Nanobody edits against YajD

A tryptophan, the only one in its chain, sits in an arginine-rich helical stretch of our target, the putative HNH nuclease YajD. The binder is a nanobody of 122 residues, and each mutant is made from the running best and compared with it. All structures and outcomes here are computer predictions of binding, and none is measured.

Target: MPTINKPKRKKPKTNNQYDSERRRIYNSERWRSLRLRKFAANPLCEVCEEKGLTVPAEDIHHIKSFMGTDDRVTRNQLAYDMENLMSLCKRCHQIEHNKL

Starting nanobody: QVQLQESGGGLVQAGGSLRLSCAASGNPFGDEFLGWYRQAPGKERELVAGIIWNGYLLYADSVKGRFTISRDNAKNTVYLQMNSLKPEDTAVYYCAVFKERDGSGASIDAYWGQGTQVTVSS

Predicted structure:
Amino acid sequence: MPTINKPKRKKPKTNNQYDSERRRIYNSERWRSLRLRKFAANPLCEVCEEKGLTVPAEDIHHIKSFMGTDDRVTRNQLAYDMENLMSLCKRCHQIEHNKL
Amino acid sequence: QVQLQESGGGLVQAGGSLRLSCAASGNPFGDEFLGWYRQAPGKERELVAGIIWNGYLLYADSVKGRFTISRDNAKNTVYLQMNSLKPEDTAVYYCAVFKERDGSGASIDAYWGQGTQVTVSS
């Protein structure tokens, strides 16, 4: 899940390149459309489904982080790859986040 | 907050037709997605048809040309017209509405109906 709750400074000292690149991707129309298509395709938590449980997904998780590269072409490939996404409930999303 | 009630399911002969309706109560505006899913015994729930926020229609390949999704905003109702039904269309059909939680794109709230059974006999 992207975080948008970062504190904002009163001046324009928000030029953290890491945060700016994340925000560019998550605010893009390409991401918005892809996230919705992934959610529509897999509306239940995929981890819970493998365990035989029916639990709604709440978040779309990138399996391989797109922020692990400085190359923008590779970053975009990872960010916008349907095969690099999982639909997860909040609990499973937190568990996957903690493994990174 | 949003409650969804499906209707129109039942038993029908192969080749027949059914029209499913999904009535929404609460505030349906701001929807990212409106659609129909189905789940047969022993199978995962799958998308059947949907309308996304920009008006594009989604259909599973297995239903293209046979099923039509539509909506009536005045009645807060979404429909699935199912023609040329086959035994493999037998499933519980669920209406779903996805809403963006806070406009940021970070989280989606999904609302589901209780489901309506469709059984297609040969």

Residues are numbered consecutively along each chain, without an antibody numbering scheme. The model cannot reliably place the starting design on the target.

1. Q: The binder's Arg101 lies in CDR3, the third binding loop, and has no dependable contacts yet. What does Arg101→Tyr do? A: The mutant comes out behind in the prediction. It trades a positive charge for an aromatic ring, but with neither version securely docked, no contact explains the drop.

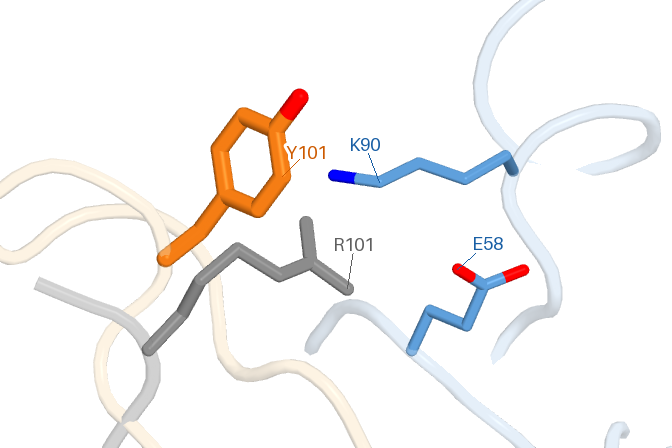
Arg101→Tyr near target Glu58 and Lys90, with the old side chain gray, the new one orange and the target's residues blue. Here and below, any dashes link polar atoms that lie close in one sampled model; the discussion ignores those that don't recur across predictions.

2. Q: The binder's Trp53, in CDR2, likewise has no established partner. How does Trp53→Asp fare? A: The prediction is about level. Replacing a large ring with a small acid leaves the docking unsettled, and the starting design remains the running best.

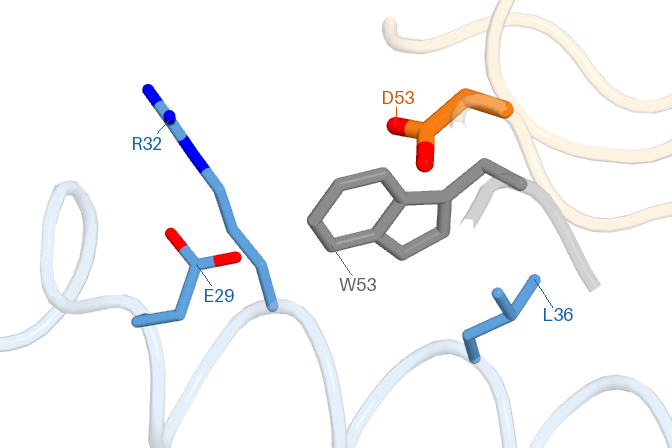
Trp53→Asp with target Glu29, Arg32 and Leu36.

3. Q: What about Ile108→Tyr, which exchanges a branched hydrocarbon in the binder's still unplaced CDR3 for an aromatic ring? A: The mutant is about as likely to bind, by the model. The larger side chain brings no trustworthy placement, and the edit is set aside.

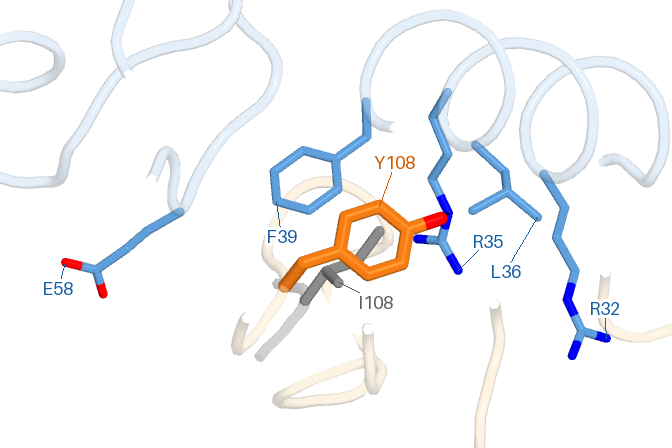
Ile108→Tyr with target Arg35, Leu36, Phe39 and Glu58.

4. Q: Suppose the binder's Trp53, still without known contacts, takes a positive charge through Trp53→Arg. What follows? A: The prediction hardly moves. Neither charge at this position settles the docking, so these mutants say little about what it prefers in a formed complex.

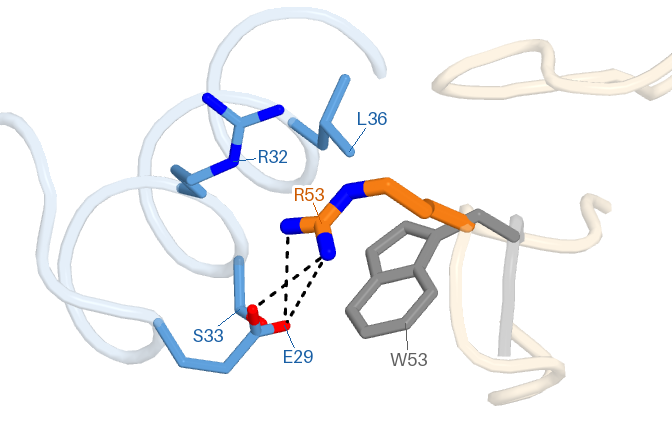
Trp53→Arg with target Glu29, Arg32, Ser33 and Leu36.

5. Q: The binder's Phe33, in CDR1, has no contacts we can trust so far. What happens with Phe33→Arg? A: By the model, the mutant is less likely to bind. An added positive charge may suit an arginine-rich target poorly, though without a reliable complex that is a guess.

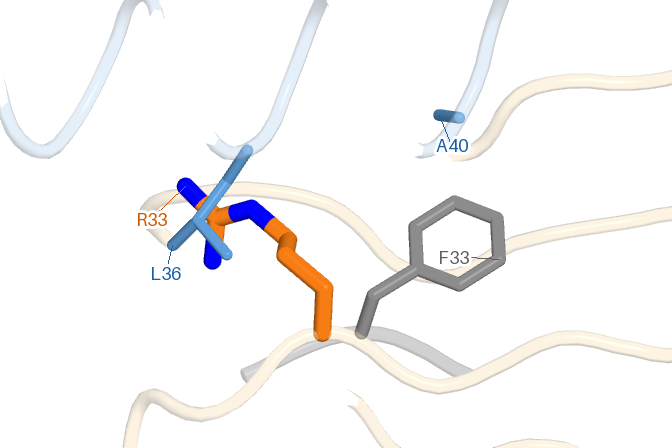
Phe33→Arg with target Leu36 and Ala40.

6. Q: And Phe98→Asp, which puts an acid in place of a ring near the start of the binder's CDR3, also of uncertain position? A: It falls behind in the prediction. The docking is still doubtful, so we cannot tell whether the lost ring or the new charge is responsible.

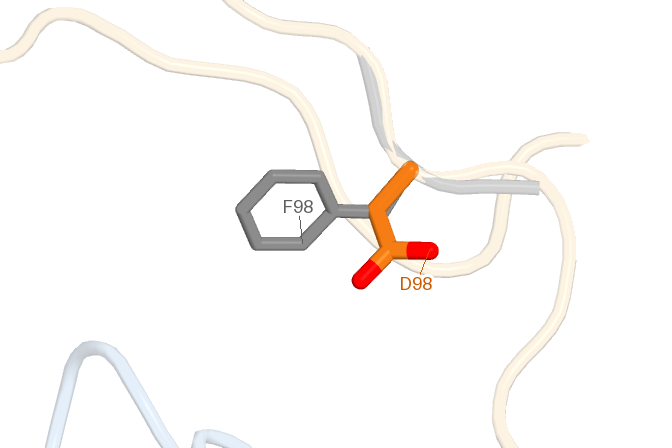
Phe98→Asp, with the old binder laid onto the new pose and no target residue near enough to draw.

7. Q: The binder's Glu32, in CDR1, has no assigned partner either. What comes of Glu32→Asp, which keeps the charge and shortens the side chain by one carbon? A: The mutant comes out far ahead in the prediction and becomes the running best. The model now places the nanobody with confidence: Asp32 forms a salt bridge with the target's Arg32 and rests against its Leu36. The shorter acid may hold its charge at a better distance from the helix, letting the other loops settle around it.

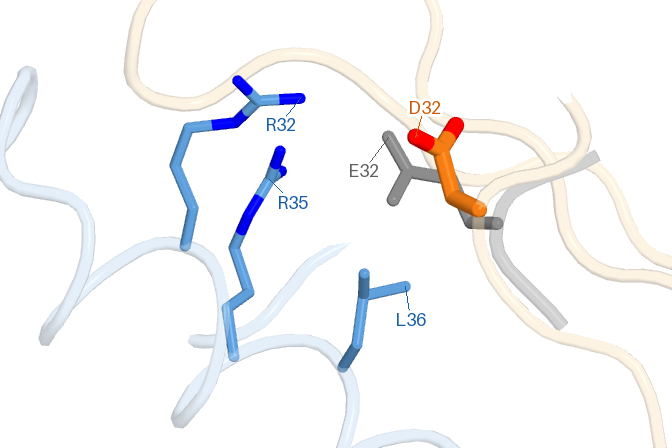
Glu32→Asp with target Arg32, Arg35 and Leu36.

8. Q: In this docked complex, the binder's Phe98 lies against the target's Phe39 and Ala40. What does Phe98→Ala do? A: The prediction stays about even, and the edit is not kept. Ala98 touches only Phe39, which the binder's Phe33 now reaches too. The backbone of binder Gly105 gains a hydrogen bond to target Trp31, while that of Ala106 switches from target Arg35 to Ile60. These adjustments may offset the missing ring.

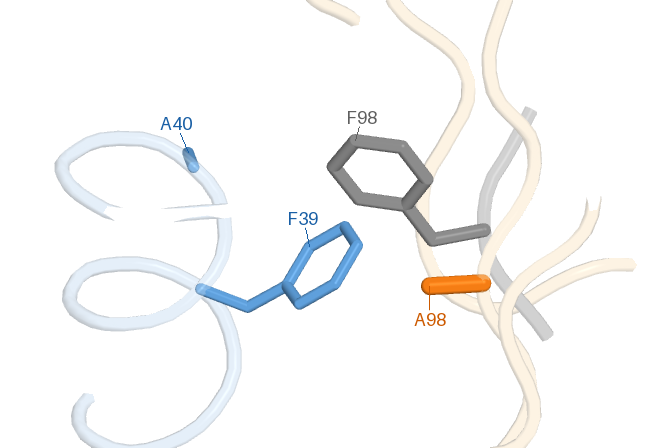
Phe98→Ala with target Phe39 and Ala40.

9. Q: Gly105, in the binder's CDR3, only grazes the target's Arg35. How does Gly105→Pro compare? A: This mutant is more likely to bind, by the model, and takes over as the running best. Pro105 leans on target Tyr26, and its backbone hydrogen-bonds to Trp31 and Arg35. Binder Ala106 exchanges its bond to Arg35 for a backbone pairing with target Ile60, and binder Glu100 settles against target Arg32. Proline probably helps both by stiffening a flexible loop and by offering a nonpolar ring to the tyrosine.

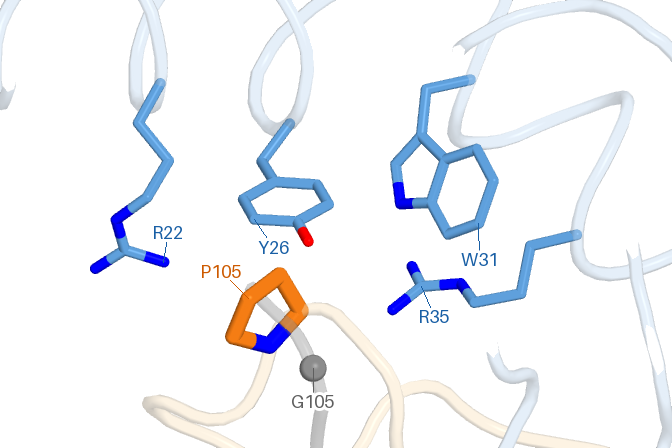
Gly105→Pro with target Tyr26, Trp31 and Arg35.

10. Q: Glu100, in the binder's CDR3, lies along the target's Arg32 and Arg35 and forms salt bridges with both. What is the effect of Glu100→Ile? A: It lands far behind in the prediction. Ile100 touches target Leu36 instead of the arginines; binder Ile52 loses Leu36, and Pro105 leaves target Tyr26. A hydrocarbon cannot balance positive charges, so the lost salt bridges are the likely cause. Even removing a close approach of like charges, between binder Arg101 and target Lys90, does not compensate.

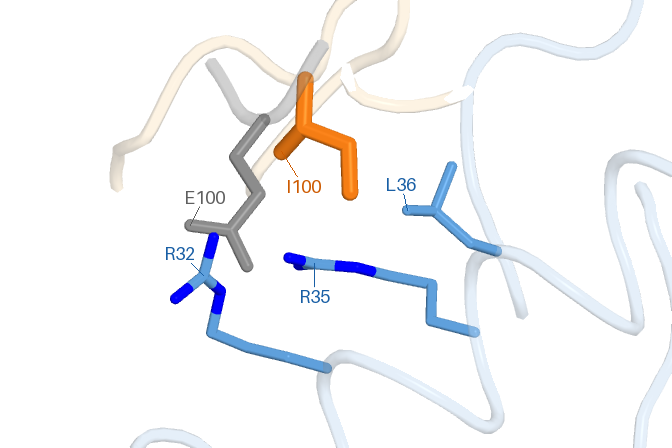
Glu100→Ile with target Arg32, Arg35 and Leu36.

11. Q: The binder's Phe98 still covers the target's Phe39 and Ala40. What if it stays hydrophobic but gives up its ring, as in Phe98→Leu? A: The model finds the mutant far less likely to bind. Leu98 keeps Phe39 but misses Ala40. Binder Ile108 gains contact with target Glu58 and Ile60, and Trp112 with Pro56, but binder Ile52 and Tyr56 leave target Arg37, and Glu100 no longer lies against Arg32. The branched side chain seems to shift how the nanobody sits, at the expense of its hold on the helix.

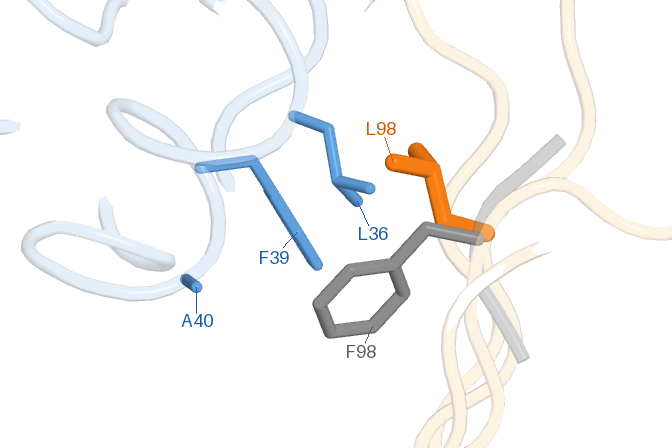
Phe98→Leu with target Leu36, Phe39 and Ala40.

12. Q: Now take Phe98→Trp, a larger ring at the binder position facing target Phe39 and Ala40. Where does it stand? A: Far behind the running best in the prediction. Trp98 touches Leu36 and Phe39 but not Ala40. Binder Ala106 reaches target Tyr26 and Trp112 reaches Pro56, while the same contacts with Arg37 and Arg32 disappear as with leucine. Shape appears to matter here beyond being hydrophobic or aromatic.

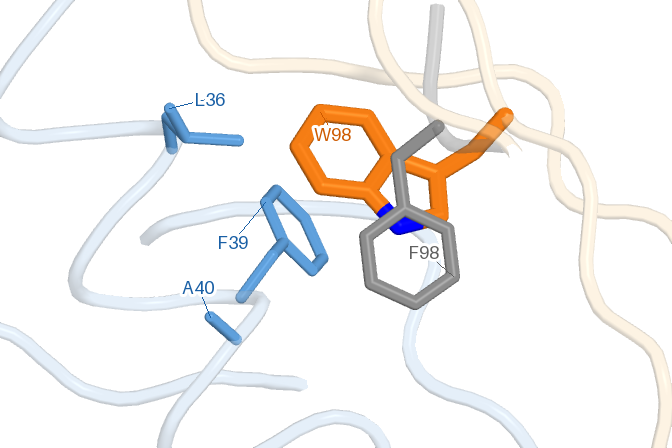
Phe98→Trp with target Leu36, Phe39 and Ala40.

13. Q: The binder's Ile108 nestles against the target's Arg35, Leu36 and Phe39, and its backbone hydrogen-bonds to that of Glu58. What does Ile108→Met change? A: The two designs are about level in the prediction, and isoleucine stays. Met108 keeps all these partners except Leu36. The backbone of binder Ser107 gains a bond to Arg35, while CDR2 loses contacts with target Arg32 and Arg37. The position may be tolerant because the backbone bond survives and methionine covers much of the same surface.

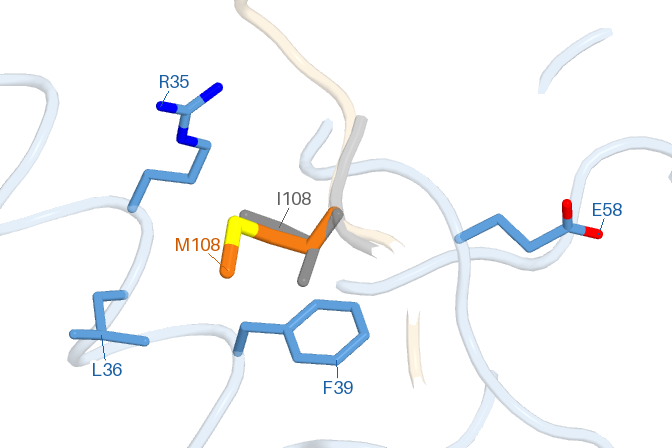
Ile108→Met with target Arg35, Leu36, Phe39 and Glu58.

14. Q: With Pro105 now present, what does Phe98→Ala do to a binder whose Phe98 meets target Phe39 and Ala40? A: This time the mutant is less likely to bind, by the model. Ala98 again keeps only Phe39, with binder Phe33 joining it, and Trp112 reaches target Pro56. Binder Ile52 loses target Leu36, Tyr56 loses Arg37, and Ser107 loses its bond to Lys90 while gaining a backbone bond to Arg35. Perhaps the backbone bonds to target Trp31 and Ile60, which compensated before, cannot do so now that the running best already has them.

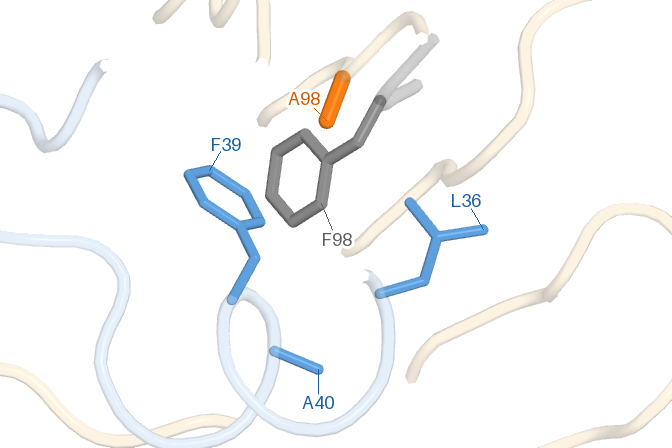
Phe98→Ala with target Leu36, Phe39 and Ala40.

15. Q: Ser107, in the binder's CDR3, hydrogen-bonds to the target's Asp59 and Lys90. How does Ser107→Asn, another polar side chain, perform? A: The prediction puts it far behind. Asn107 merely brushes Glu58 and Asp59, and both bonds are gone. New contacts of binder Ile52 with target Ser33 and binder Leu58 with target Arg37 do not make up for them. Serine's short hydroxyl can both donate and accept, and probably fits a spacing that the longer amide cannot.

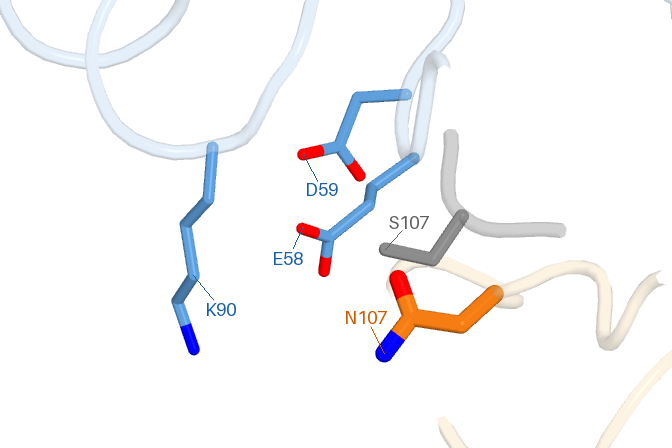
Ser107→Asn with target Glu58, Asp59 and Lys90.

16. Q: In CDR2, the binder's Ile52 sits against the target's Leu36 and Arg37. What results from Ile52→Met? A: Binding becomes less likely, by the model. Met52 holds only Leu36, which binder Trp53 now touches as well. Binder Tyr56 slips off Arg37, and Phe98 off target Ala40. The compact, branched isoleucine may brace this edge of the interface better than a flexible chain does.

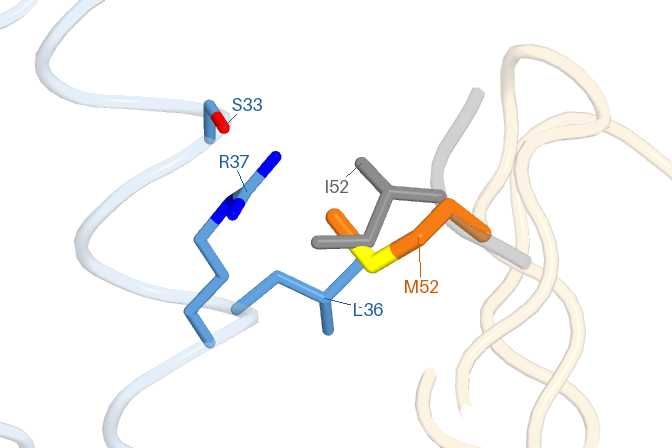
Ile52→Met with target Ser33, Leu36 and Arg37.

17. Q: The binder's Ala106, in CDR3, meets the target through a backbone hydrogen bond with Ile60. What happens with Ala106→Tyr? A: The mutant comes out ahead in the prediction and is the new running best. Tyr106 retains that bond and lays its ring against target Asp59 and His93. The gain plausibly comes from covering surface that a methyl group cannot reach, with the other contacts undisturbed.

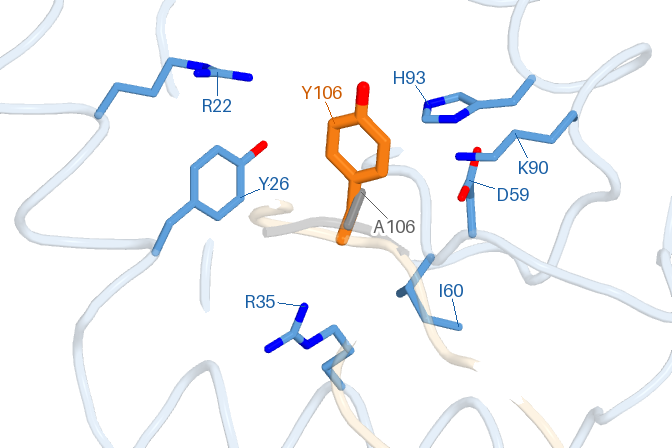
Ala106→Tyr with target Asp59, Ile60 and His93.

18. Q: Asp31, in the binder's CDR1, forms a salt bridge with the target's Arg32. What does Asp31→Ile do? A: The mutant is about as likely to bind, by the model, and is not carried forward. Ile31 finds no lasting partner. Binder Asp32 now touches target Leu36, and framework residues Tyr37 and Leu47 rest against target Ala40; binder Phe33 loses Leu36, and Asn54 its hydrogen bond to target Ser33. This bridge may be dispensable because binder Glu100 also pairs with Arg32.

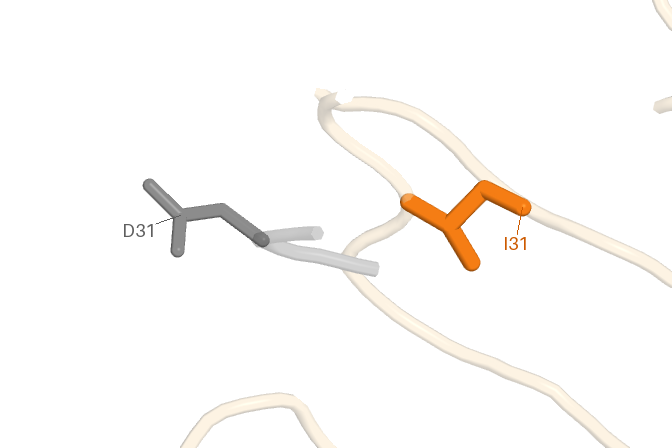
Asp31→Ile, with the old binder laid onto the new pose and no target residue within drawing range.

The best design overall carries Glu32→Asp/Gly105→Pro/Ala106→Tyr. It has a confidently modelled interface and comes out far ahead of the start in the prediction.

Final nanobody: QVQLQESGGGLVQAGGSLRLSCAASGNPFGDDFLGWYRQAPGKERELVAGIIWNGYLLYADSVKGRFTISRDNAKNTVYLQMNSLKPEDTAVYYCAVFKERDGSPYSIDAYWGQGTQVTVSS

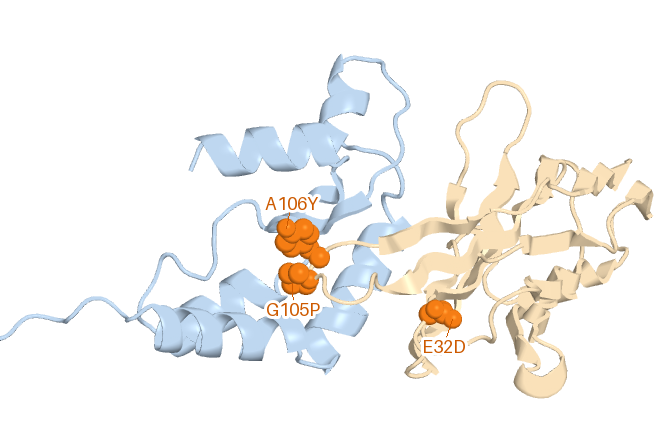
The whole final complex, with the target pale blue, the binder pale orange and the side chains that differ from the start as orange spheres.

So what does this target want? The predictions favor an acid at binder position 100, facing the target's Arg32 and Arg35. They also favor aspartate over glutamate at binder position 32, although the contacts do not fully explain why: in the final complex, CDR1's salt bridge comes from Asp31, which proves replaceable.

Along the target's Leu36, Arg37, Phe39 and Ala40, the model prefers closely fitted nonpolar side chains, with isoleucine at binder position 52, phenylalanine at 98, and isoleucine or methionine at 108. Further along CDR3 it favors proline at 105 against target Tyr26, tyrosine at 106 against Asp59 and His93, and a small hydroxyl at 107 bonding to Asp59 and Lys90. Backbone bonds from binder positions 106 and 108 fasten this loop to the target's strand at Ile60 and Glu58.

The predictions argue against a hydrocarbon in place of the binder's Glu100, a longer amide at 107, a flexible chain at 52, and a change of size or shape at 98. At these positions, even a chemically similar replacement can make predicted binding less likely.